Changing a nanobody one round at a time against a FliL family protein

The target is a flagellar basal body-associated FliL family protein from Piscirickettsia, and the stretch used here may be only one domain of it. The binder is a nanobody, a single antibody domain that reaches its target mostly through its loops. Both the structures and the outcomes below are computed, read from how a model rates the interface; nothing has been measured. Residues are numbered straight along each chain as shown, not by an antibody scheme.

Target sequence: MKKVELKESLGYLEFDPPFTLRFLDASGRYQLLRLDFALAFQPKADYPKLLSKMPEMRHEVLSAIHNFTSNELATTSGRQKLKGELLAKMRKITKPVLKGQGQIKFVLITFMVMQ

Starting design: QVQLVESGGGLVQAGGSLRLSCAASGRTDYIQHMGWFRQAPGKEREIVGAIRLSDGSTYYADSVRGRVTISRDYAQNTVYLQMNSLKPEDTAVYYCAASTALGLPLPYFPHFIRYWGQGTQVTVSS

Here is the predicted structure of the unmutated complex.
């Protein structure tokens, strides 16, 4: 049984466009942050169901990012916390359309840049 | 803007060895992982292996395990693929690839490629 490849594969949903936010640092200067996110989910066929929730998901991602400072997001622990919070929120938002047959597996920051 | 340039491809006899290089240039500070794919004629592109640049940990596909090694020259933003005991079925175009994904488990590298190289041909004669 060691290596049985499941028929269903992971689907990937990218948040497009990326999130661009401005943060006010301690010196009063704005910093620009760009974040690209993706969701990994299963089964891949659930893509249209997840896409139907994109507006709500985008709102929650934006809201969650605003609870973090740029310094926190520059650290591994801060990014892990954000990803964990987003995973929980994305699962909650999508549970009604996935109906217990599908699941978001993880959230990934696919690109990050600060100015 | 990241460019990946492969080199070191060519013709080699079965049982031989070859080392491919991939030089990254541009905004390379965003790159978190690099790796190698290959595509034989008439086949789909497949992962060969990957390396996490932060700690040097590696992942290899079962088809090449034990015969290839991926390494990094930390000073030159260059990743290498050393291939040994080459077989005719290793004949393919080999592509360098890079990911900017943060905290990505290496087995998922093939699904989050941001930059591709142009490819370099490796031909193994019998």
């Amino acid at each position: 049984m060691k290596k049985v490849e499941l028929k269903e594969s992971l689907g990937y949903l990218e948040f497009d466009p990326p999130f661009t936010l401005r943060f006010l640092d301690a010196s009063g200067r704005y910093q620009l942050l760009r974040l690209d996110f993706a969701l990994a989910f299963q089964p891949k066929a659930d893509y249209p169901k997840l896409l139907s929730k994109m507006p709500e998901m985008r709102h929650e991602v934006l809201s969650a990012i605003h609870n973090f400072t740029s310094n926190e997001l520059a650290t591994t622990s801060g990014r892990q916390k954000l990803k964990g919070e987003l995973l929980a929120k994305m699962r909650k938002i999508t549970k009604p359309v996935l109906k217990g047959q599908g699941q978001i597996k993880f959230v990934l920051i696919t690109f990050m840049v600060m100015q | 803007q990241v460019q990946l340039v492969e080199s070191g491809g060519g013709l080699v006899q079965a049982g031989g060895s070859l080392r491919l290089s991939c030089a990254a240039s541009g905004r390379t500070d965003y790159i978190q992982h690099m790796g190698w794919f290959r595509q034989a004629p008439g086949k789909e592109r497949e992962i060969v292996g990957a390396i996490r640049l932060s700690d040097g940990s590696t992942y290899y596909a079962d088809s090449v395990r034990g015969r290839v090694t991926i390494s990094r020259d930390y000073a030159q933003n260059t990743v290498y693929l050393q291939m040994n005991s080459l077989k005719p079925e290793d004949t393919a175009v080999y592509y360098c690839a890079a990911s900017t994904a943060l905290g990505l488990p290496l087995p998922y590298f093939p699904h989050f490629i941001r930059y591709w190289g142009q490819g370099t041909q490796v031909t193994v004669s019998s």

In the starting design, the long third loop (CDR3) does most of the work. Its Thr100, Ala101, Leu102 and Leu104 lie along a target strand that includes Leu108, Ile109, Thr110, Phe111 and Met112, and Leu102 also reaches Arg79 on a helix. Further along the loop, Tyr108, His111 and Phe112 gather around the target's Leu10, Tyr12 and Phe106. Arg114 pairs with the target's Asp36, though the like-charged Arg34 is close by. From the first loop (CDR1), Tyr30 rests on Phe111 and Val113. In each round, replacements are made in the best design so far, called the parent, and are kept only if the prediction improves.

Start with the binder's His111, which hydrogen-bonds with the target's Tyr12 and packs against it. Does His111Tyr tend to improve or spoil binding to the target? It is predicted to spoil it, by a wide margin. The model finds no placement of Tyr111 it can trust, so the contacts don't explain the result. The parent stays as it was.

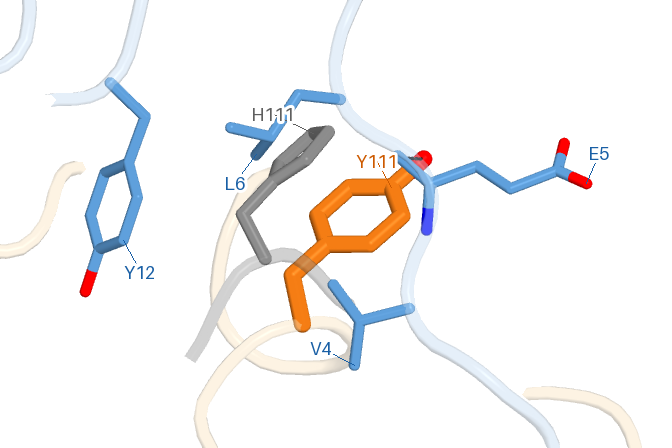
Close-up of His111Tyr, with the old side chain in gray, the new one in orange and the target's Val4, Glu5, Leu6 and Tyr12 in blue. Only one of the repeated predictions is pictured each time, with dashes for its possible hydrogen bonds; the discussion ignores those that don't recur across predictions.

Next come two replacements together, Phe112Ile + Arg114Lys. Phe112 packs against the target's Tyr12, Leu108 and Thr110, while Arg114 forms a salt bridge with Asp36 and lies against Phe111. Does the pair reduce the binder's affinity for the target? Yes, the model expects a large reduction. Neither new side chain is placed reliably. Isoleucine lacks phenylalanine's aromatic ring, which may matter beside Tyr12, but the round can't separate the two changes. Both are dropped.

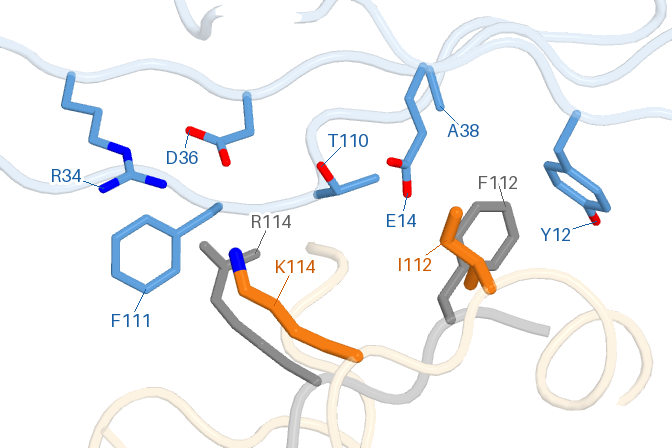
Close-up of Phe112Ile + Arg114Lys, with the target's Tyr12, Glu14, Arg34, Asp36, Ala38, Thr110 and Phe111.

Position 112 returns, now with a neighbor in sequence space further up the loop: Thr100Ile + Phe112Glu. The side chain of Thr100 hydrogen-bonds to the backbone of the target's Thr110 and packs on Phe111. True or false: with this pair, the binder no longer binds the target as well as the parent? True; it is predicted to bind far less well. Again the new contacts can't be read with confidence. A charged glutamate probably suits the greasy surroundings of Leu108 poorly, though the loss can't be pinned on either replacement alone. The parent is unchanged.

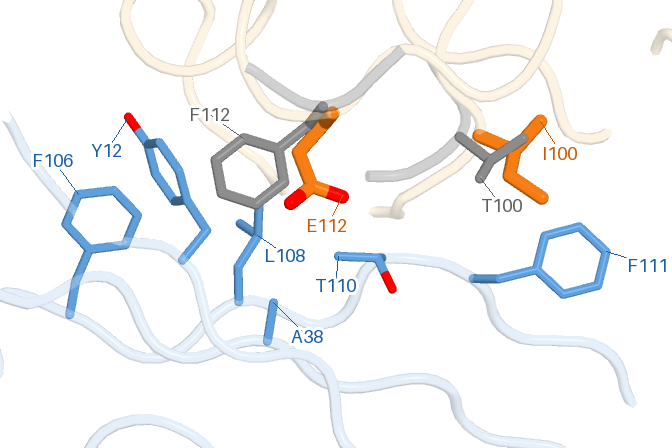
Close-up of Thr100Ile + Phe112Glu, laid onto the earlier design's pose, with the target's Tyr12, Ala38, Phe106, Leu108, Thr110 and Phe111.

Leu102 packs against the target's Arg79, Ile109 and Met112, and its backbone hydrogen-bonds with Lys83 and with the backbone of Ile109. Does the Leu102Ile variant enhance binding of the binder to the target? No, binding is predicted to weaken. The model offers no dependable view of Ile102. Since both residues are greasy, the difference in shape is a likelier cause than polarity, but that is only an inference. Leu102 stays.

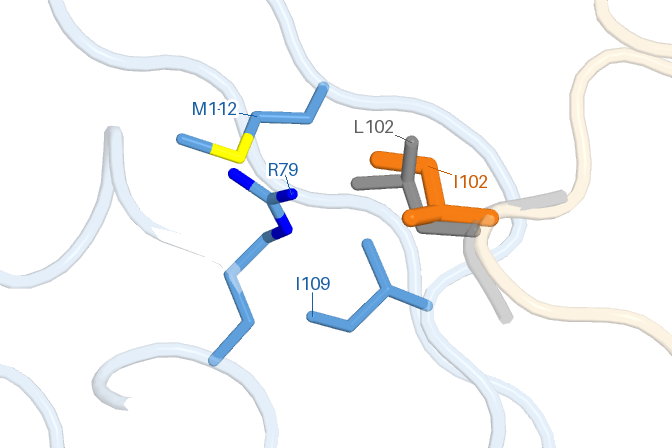
Close-up of Leu102Ile, with the target's Arg79, Ile109 and Met112.

Thr100, with its side-chain hydrogen bond to the backbone of Thr110 and its packing on Phe111, is now tried alone. Would the Thr100Trp variant be preferred over the parent for engaging the target? No, the parent is predicted to bind far better. Where Trp100 would settle is unclear. Its much greater bulk may simply not fit where a small threonine sat. Thr100 remains.

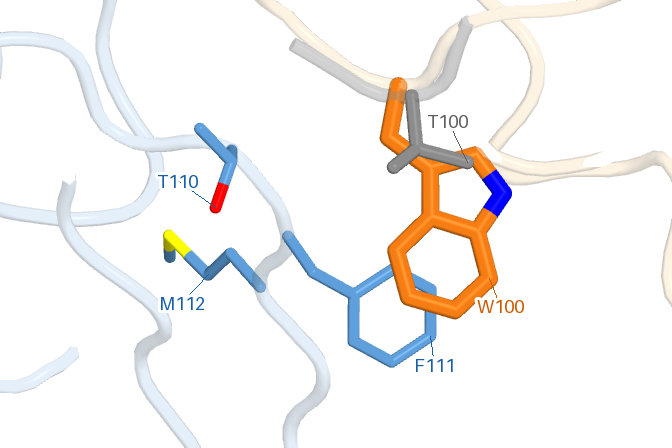
Close-up of Thr100Trp, laid onto the earlier design's pose, with the target's Thr110, Phe111 and Met112.

This round joins Gly103Asp + His111Tyr. Gly103 only grazes the target's Lys83 and Leu108; His111 still bonds with and packs on Tyr12. If both replacements are introduced, does binding go down? No, it is predicted to go up, and by a large step. Asp103 forms salt bridges with Arg79 and Lys83, as its negative charge would suggest. The side chain of Tyr111 hydrogen-bonds to the backbone of Leu6 and Lys7 and packs on Leu6 and Leu10, and Tyr108 gains packing on Leu6. His111Tyr alone was predicted to do badly, so the gain belongs to the pair; Gly103Asp has not been tried by itself. Both replacements join the parent.

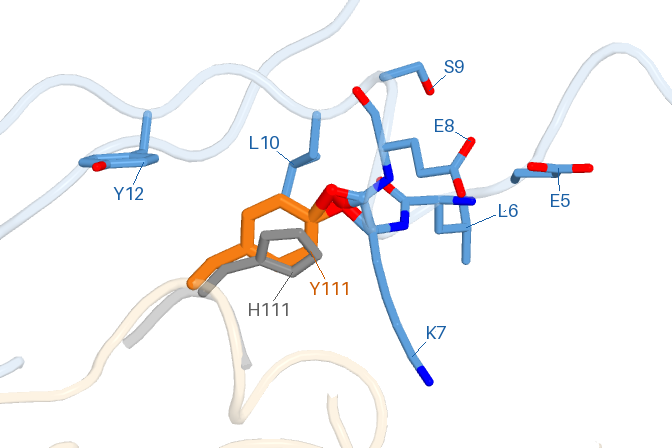
Close-up of His111Tyr from the round pairing it with Gly103Asp, with the target's Glu5, Leu6, Lys7, Glu8, Ser9, Leu10 and Tyr12.

Ile31 sits in CDR1 and makes no steady contact with the target. Does Ile31Thr tend to improve or spoil binding? It seems to do neither; the prediction is about the same. Thr31 has no steady contact either, which fits a position that plays little direct part. The replacement is not carried forward.

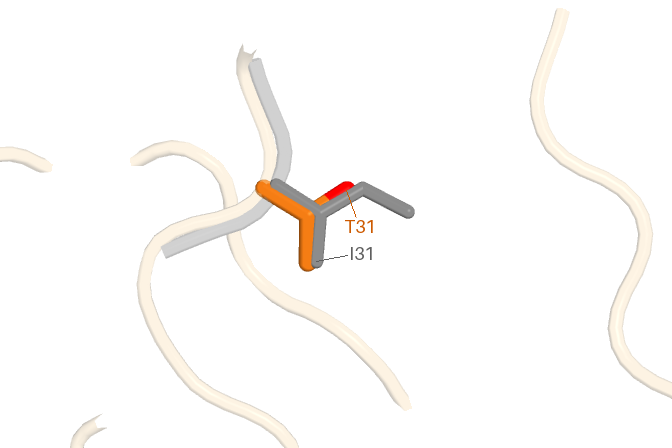
Close-up of Ile31Thr, where no target residue is close enough to be drawn.

Back to Thr100, whose contacts with Thr110 and Phe111 are intact in the new parent. Does Thr100Asp reduce the binder's affinity for the target? Yes, the predicted reduction is large. Asp100 has only faint contact with Thr110 and Phe111. A negative charge is probably a poor match for the greasy ring of Phe111. Threonine is kept.

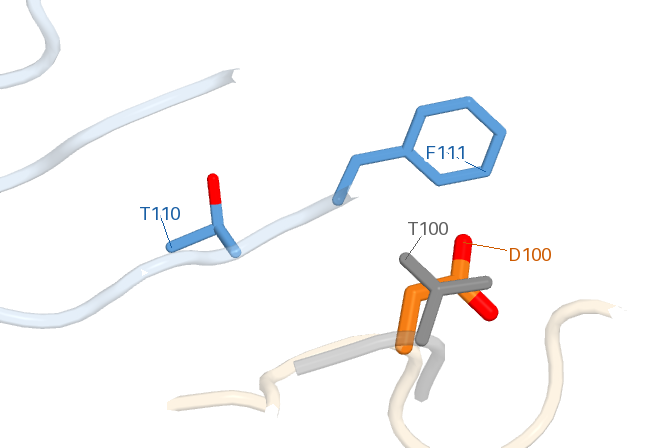
Close-up of Thr100Asp, with the target's Thr110 and Phe111.

Pro110 lies in CDR3 but has no steady contact with the target. True or false: with Pro110Lys, the binder no longer binds the target as well as the parent? False; it is predicted to bind better. Yet Lys110 makes no steady contact either, so the contacts don't explain the gain. Lys110 goes into the parent.

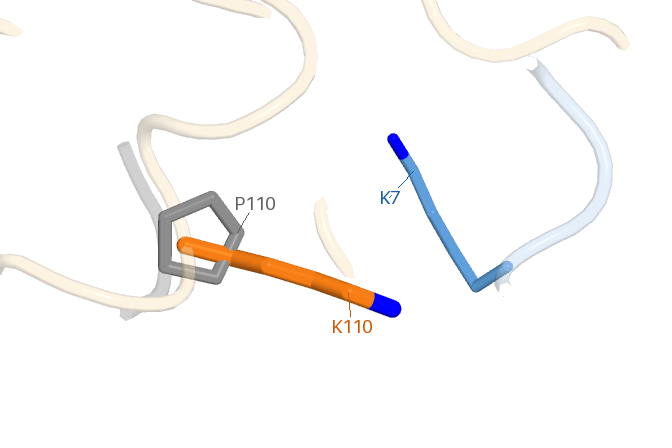
Close-up of Pro110Lys, with the target's Lys7.

In CDR1, Tyr30 packs on the target's Phe111 and Val113. Does the Tyr30Trp variant enhance binding of the binder to the target? Yes, the model predicts better binding. Trp30 packs on the same residues, and its larger aromatic surface may cover them more fully. Trp30 is carried forward.

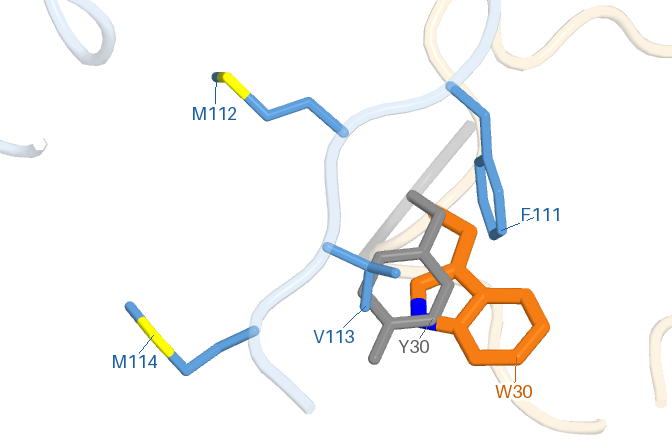
Close-up of Tyr30Trp, with the target's Phe111, Met112, Val113 and Met114.

Tyr108 packs on the target's Leu10 and Phe106. Would the Tyr108Trp variant be preferred over the parent for engaging the target? No, the parent is predicted to bind far better. Trp108 still packs on Leu10 and Phe106, but the surroundings suffer: Ala101 loses its packing on Leu108 and Thr110, and Tyr111 loses its hydrogen bond to the backbone of Leu10. The larger side chain may be disturbing its neighbors. Tyr108 stays.

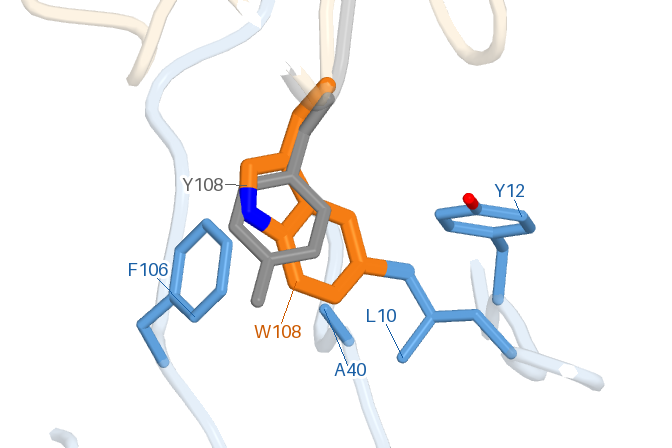
Close-up of Tyr108Trp, with the target's Leu10, Tyr12, Ala40 and Phe106.

Leu102 is replaced again, this time by an aromatic residue. In the current parent it packs on Arg79, Ile109 and Met112 and shares a backbone-to-backbone hydrogen bond with Ile109. If Leu102Tyr is introduced, does binding go down? No, it is predicted to go up. Tyr102 keeps those contacts, and the binder's Phe112 gains packing on Leu10, while Arg114 loses its salt bridge with Asp36. Tyrosine's larger, aromatic side chain may make more of the same surface. Tyr102 enters the parent.

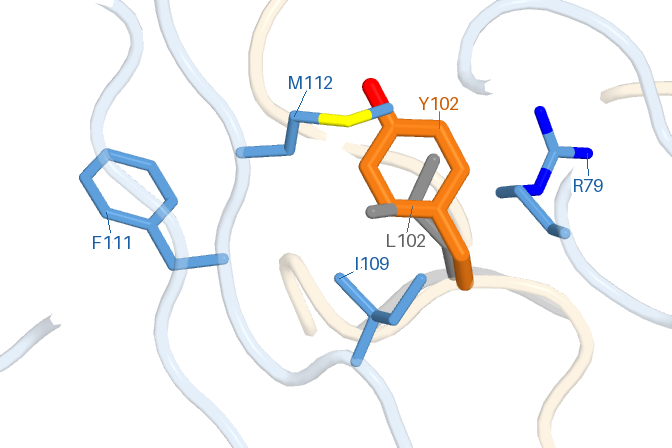
Close-up of Leu102Tyr, with the target's Arg79, Ile109, Phe111 and Met112.

What if the ring at 108, which packs on Leu10 and Phe106, is removed altogether? Does Tyr108Ala tend to improve or spoil binding to the target? It is predicted to spoil it. Ala108 has only a slight brush with Tyr12. Phe112 gains packing on Ala38, but Ala101 loses Leu108, and Tyr111 loses both its packing on Leu10 and its hydrogen bond to that residue's backbone. Alanine is probably too small to fill tyrosine's place. The parent keeps Tyr108.

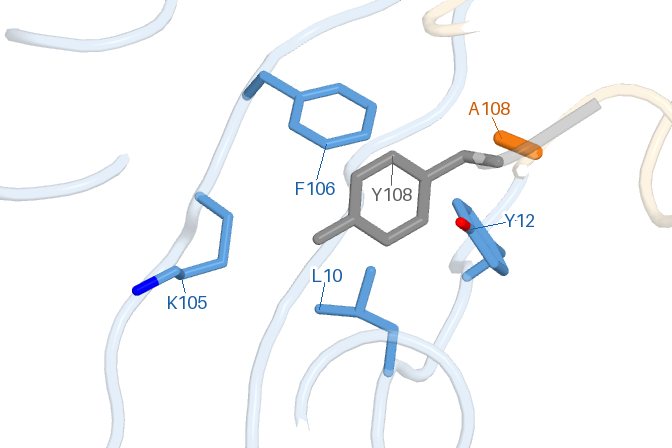
Close-up of Tyr108Ala, with the target's Leu10, Tyr12, Lys105 and Phe106.

A smaller, more polar ring can be tried at the same spot. Does Tyr108His reduce the binder's affinity for the target? Yes, and the predicted drop is large. His108 gains a hydrogen bond with Tyr12 and still packs on Phe106, but no longer on Leu10. Around it, Phe112 gains Ala38, while Ala101 loses Leu108 and Tyr111 loses its contacts with Leu10. Histidine's polarity may suit greasy Leu10 less well. Tyr108 is retained.

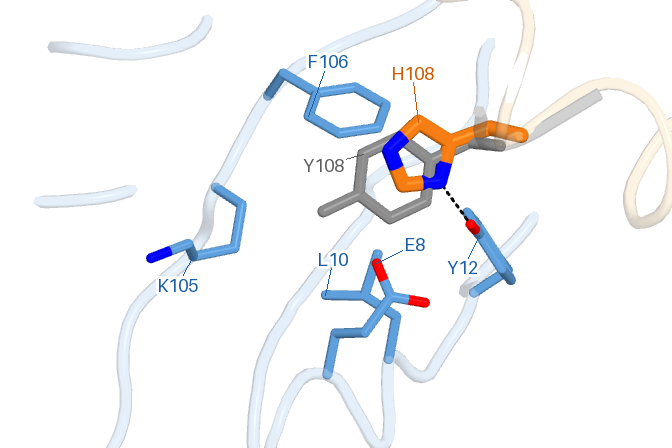
Close-up of Tyr108His, with the target's Glu8, Leu10, Tyr12, Lys105 and Phe106.

Now Thr100Pro + Tyr102Ile. Thr100 bonds to the backbone of Thr110 and packs on Phe111; Tyr102 packs on Arg79, Ile109 and Met112 and pairs with Ile109 through the backbone. True or false: with both, the binder no longer binds the target as well as the parent? True; it is predicted to bind far less well. Ile102 keeps the contacts of Tyr102. Pro100 still packs on Phe111 but has no hydroxyl to replace threonine's hydrogen bond, a likely part of the loss. Ala101 also loses its backbone bond and packing with Thr110, and Tyr111 its bond to the backbone of Leu10. The two effects can't be separated, and neither change is kept.

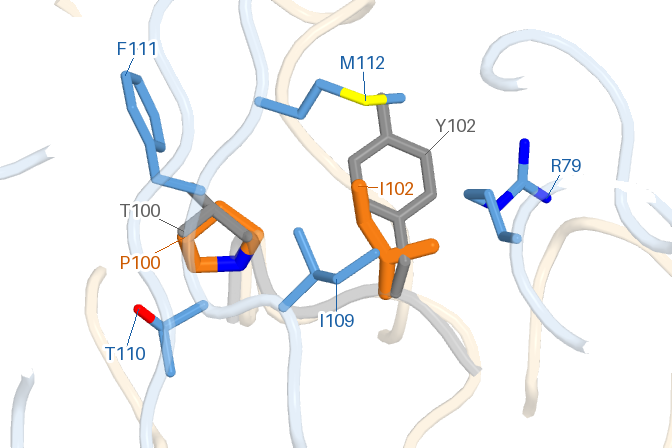
Close-up of Thr100Pro + Tyr102Ile, with the target's Arg79, Ile109, Thr110, Phe111 and Met112.

Asp103 holds a salt bridge with the target's Arg79. Does the Asp103Val variant enhance binding of the binder to the target? No, binding is predicted to fall sharply. The model gives no reliable position for Val103, but an uncharged valine cannot form a salt bridge, which may well account for the loss. Asp103 stays.

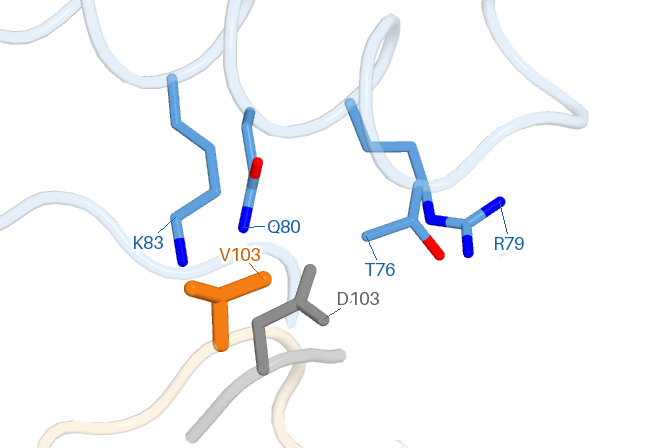
Close-up of Asp103Val, with the target's Thr76, Arg79, Gln80 and Lys83.

Leu104 packs on the target's Leu108. Would the Leu104Phe variant be preferred over the parent for engaging the target? No, the parent is predicted to bind better. Phe104 still packs on Leu108, and the backbone of Asp103 gains a hydrogen bond to Lys83. Against that, Ala101 loses Leu108, Tyr111 loses Tyr12 and Phe112 loses Leu10. The bulkier ring may be shifting the loop. Leu104 is kept.

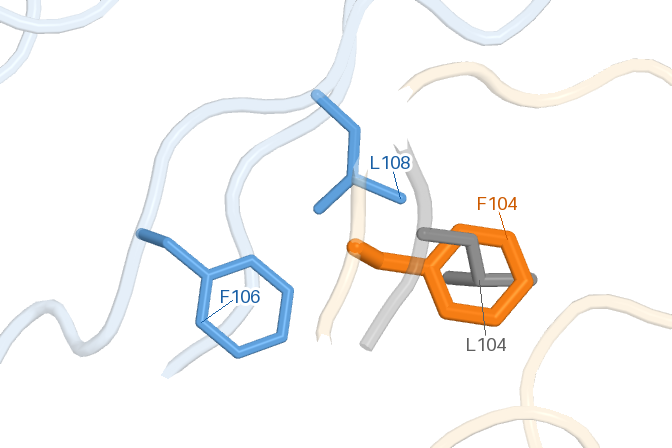
Close-up of Leu104Phe, with the target's Phe106 and Leu108.

The best design overall is therefore the parent carrying Tyr30Trp, Leu102Tyr, Gly103Asp, Pro110Lys and His111Tyr, predicted to bind far better than the starting design.

Final design: QVQLVESGGGLVQAGGSLRLSCAASGRTDWIQHMGWFRQAPGKEREIVGAIRLSDGSTYYADSVRGRVTISRDYAQNTVYLQMNSLKPEDTAVYYCAASTAYDLPLPYFKYFIRYWGQGTQVTVSS

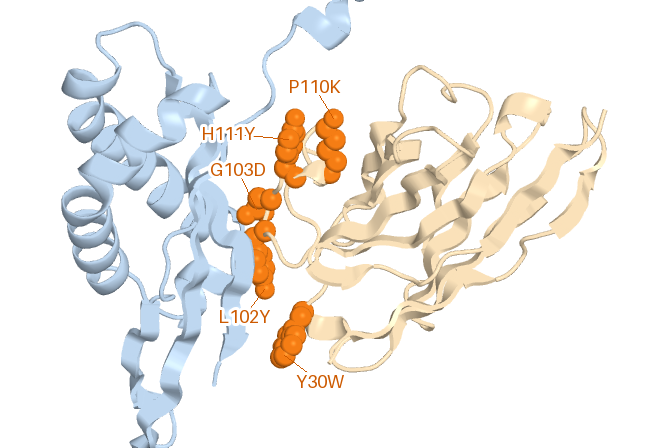
The whole final complex, with the target in pale blue, the binder in pale orange and the side chains that differ from the start as orange spheres.

What does this target want from a binder? The predictions favor a CDR3 that lies along the strand from Phe106 to Met112 and reaches both the Arg79 helix and the area around Leu10 and Tyr12. At 100, they favor threonine, small and able to hydrogen-bond to the backbone of Thr110; tryptophan and aspartate alone, and isoleucine and proline in pairs, all fare far worse. At 102, tyrosine is favored over leucine, and leucine over isoleucine. At 103, a negative charge facing Arg79 looks valuable, and losing it is costly. At 104, leucine is favored over the bulkier phenylalanine.

At 108, tyrosine is the side chain to keep: alanine, histidine and tryptophan are all predicted to be worse, so an aromatic ring alone is not enough. At 111, tyrosine is favored only alongside Asp103, since it did badly without it. At 112, phenylalanine spans Leu10, Tyr12, Phe106, Leu108 and Thr110; isoleucine and glutamate look unpromising there, though each was tried only with a second change. In CDR1, a broad aromatic at 30 suits Phe111 and Val113, while 31 appears tolerant of the one change tried. Lysine at 110 is favored for reasons the contacts don't show. Arg114's salt bridge with Asp36 seems dispensable, since the prediction improved in the round that lost it. Above all, the predictions favor avoiding charge against Phe111 and bulk that unsettles neighboring contacts.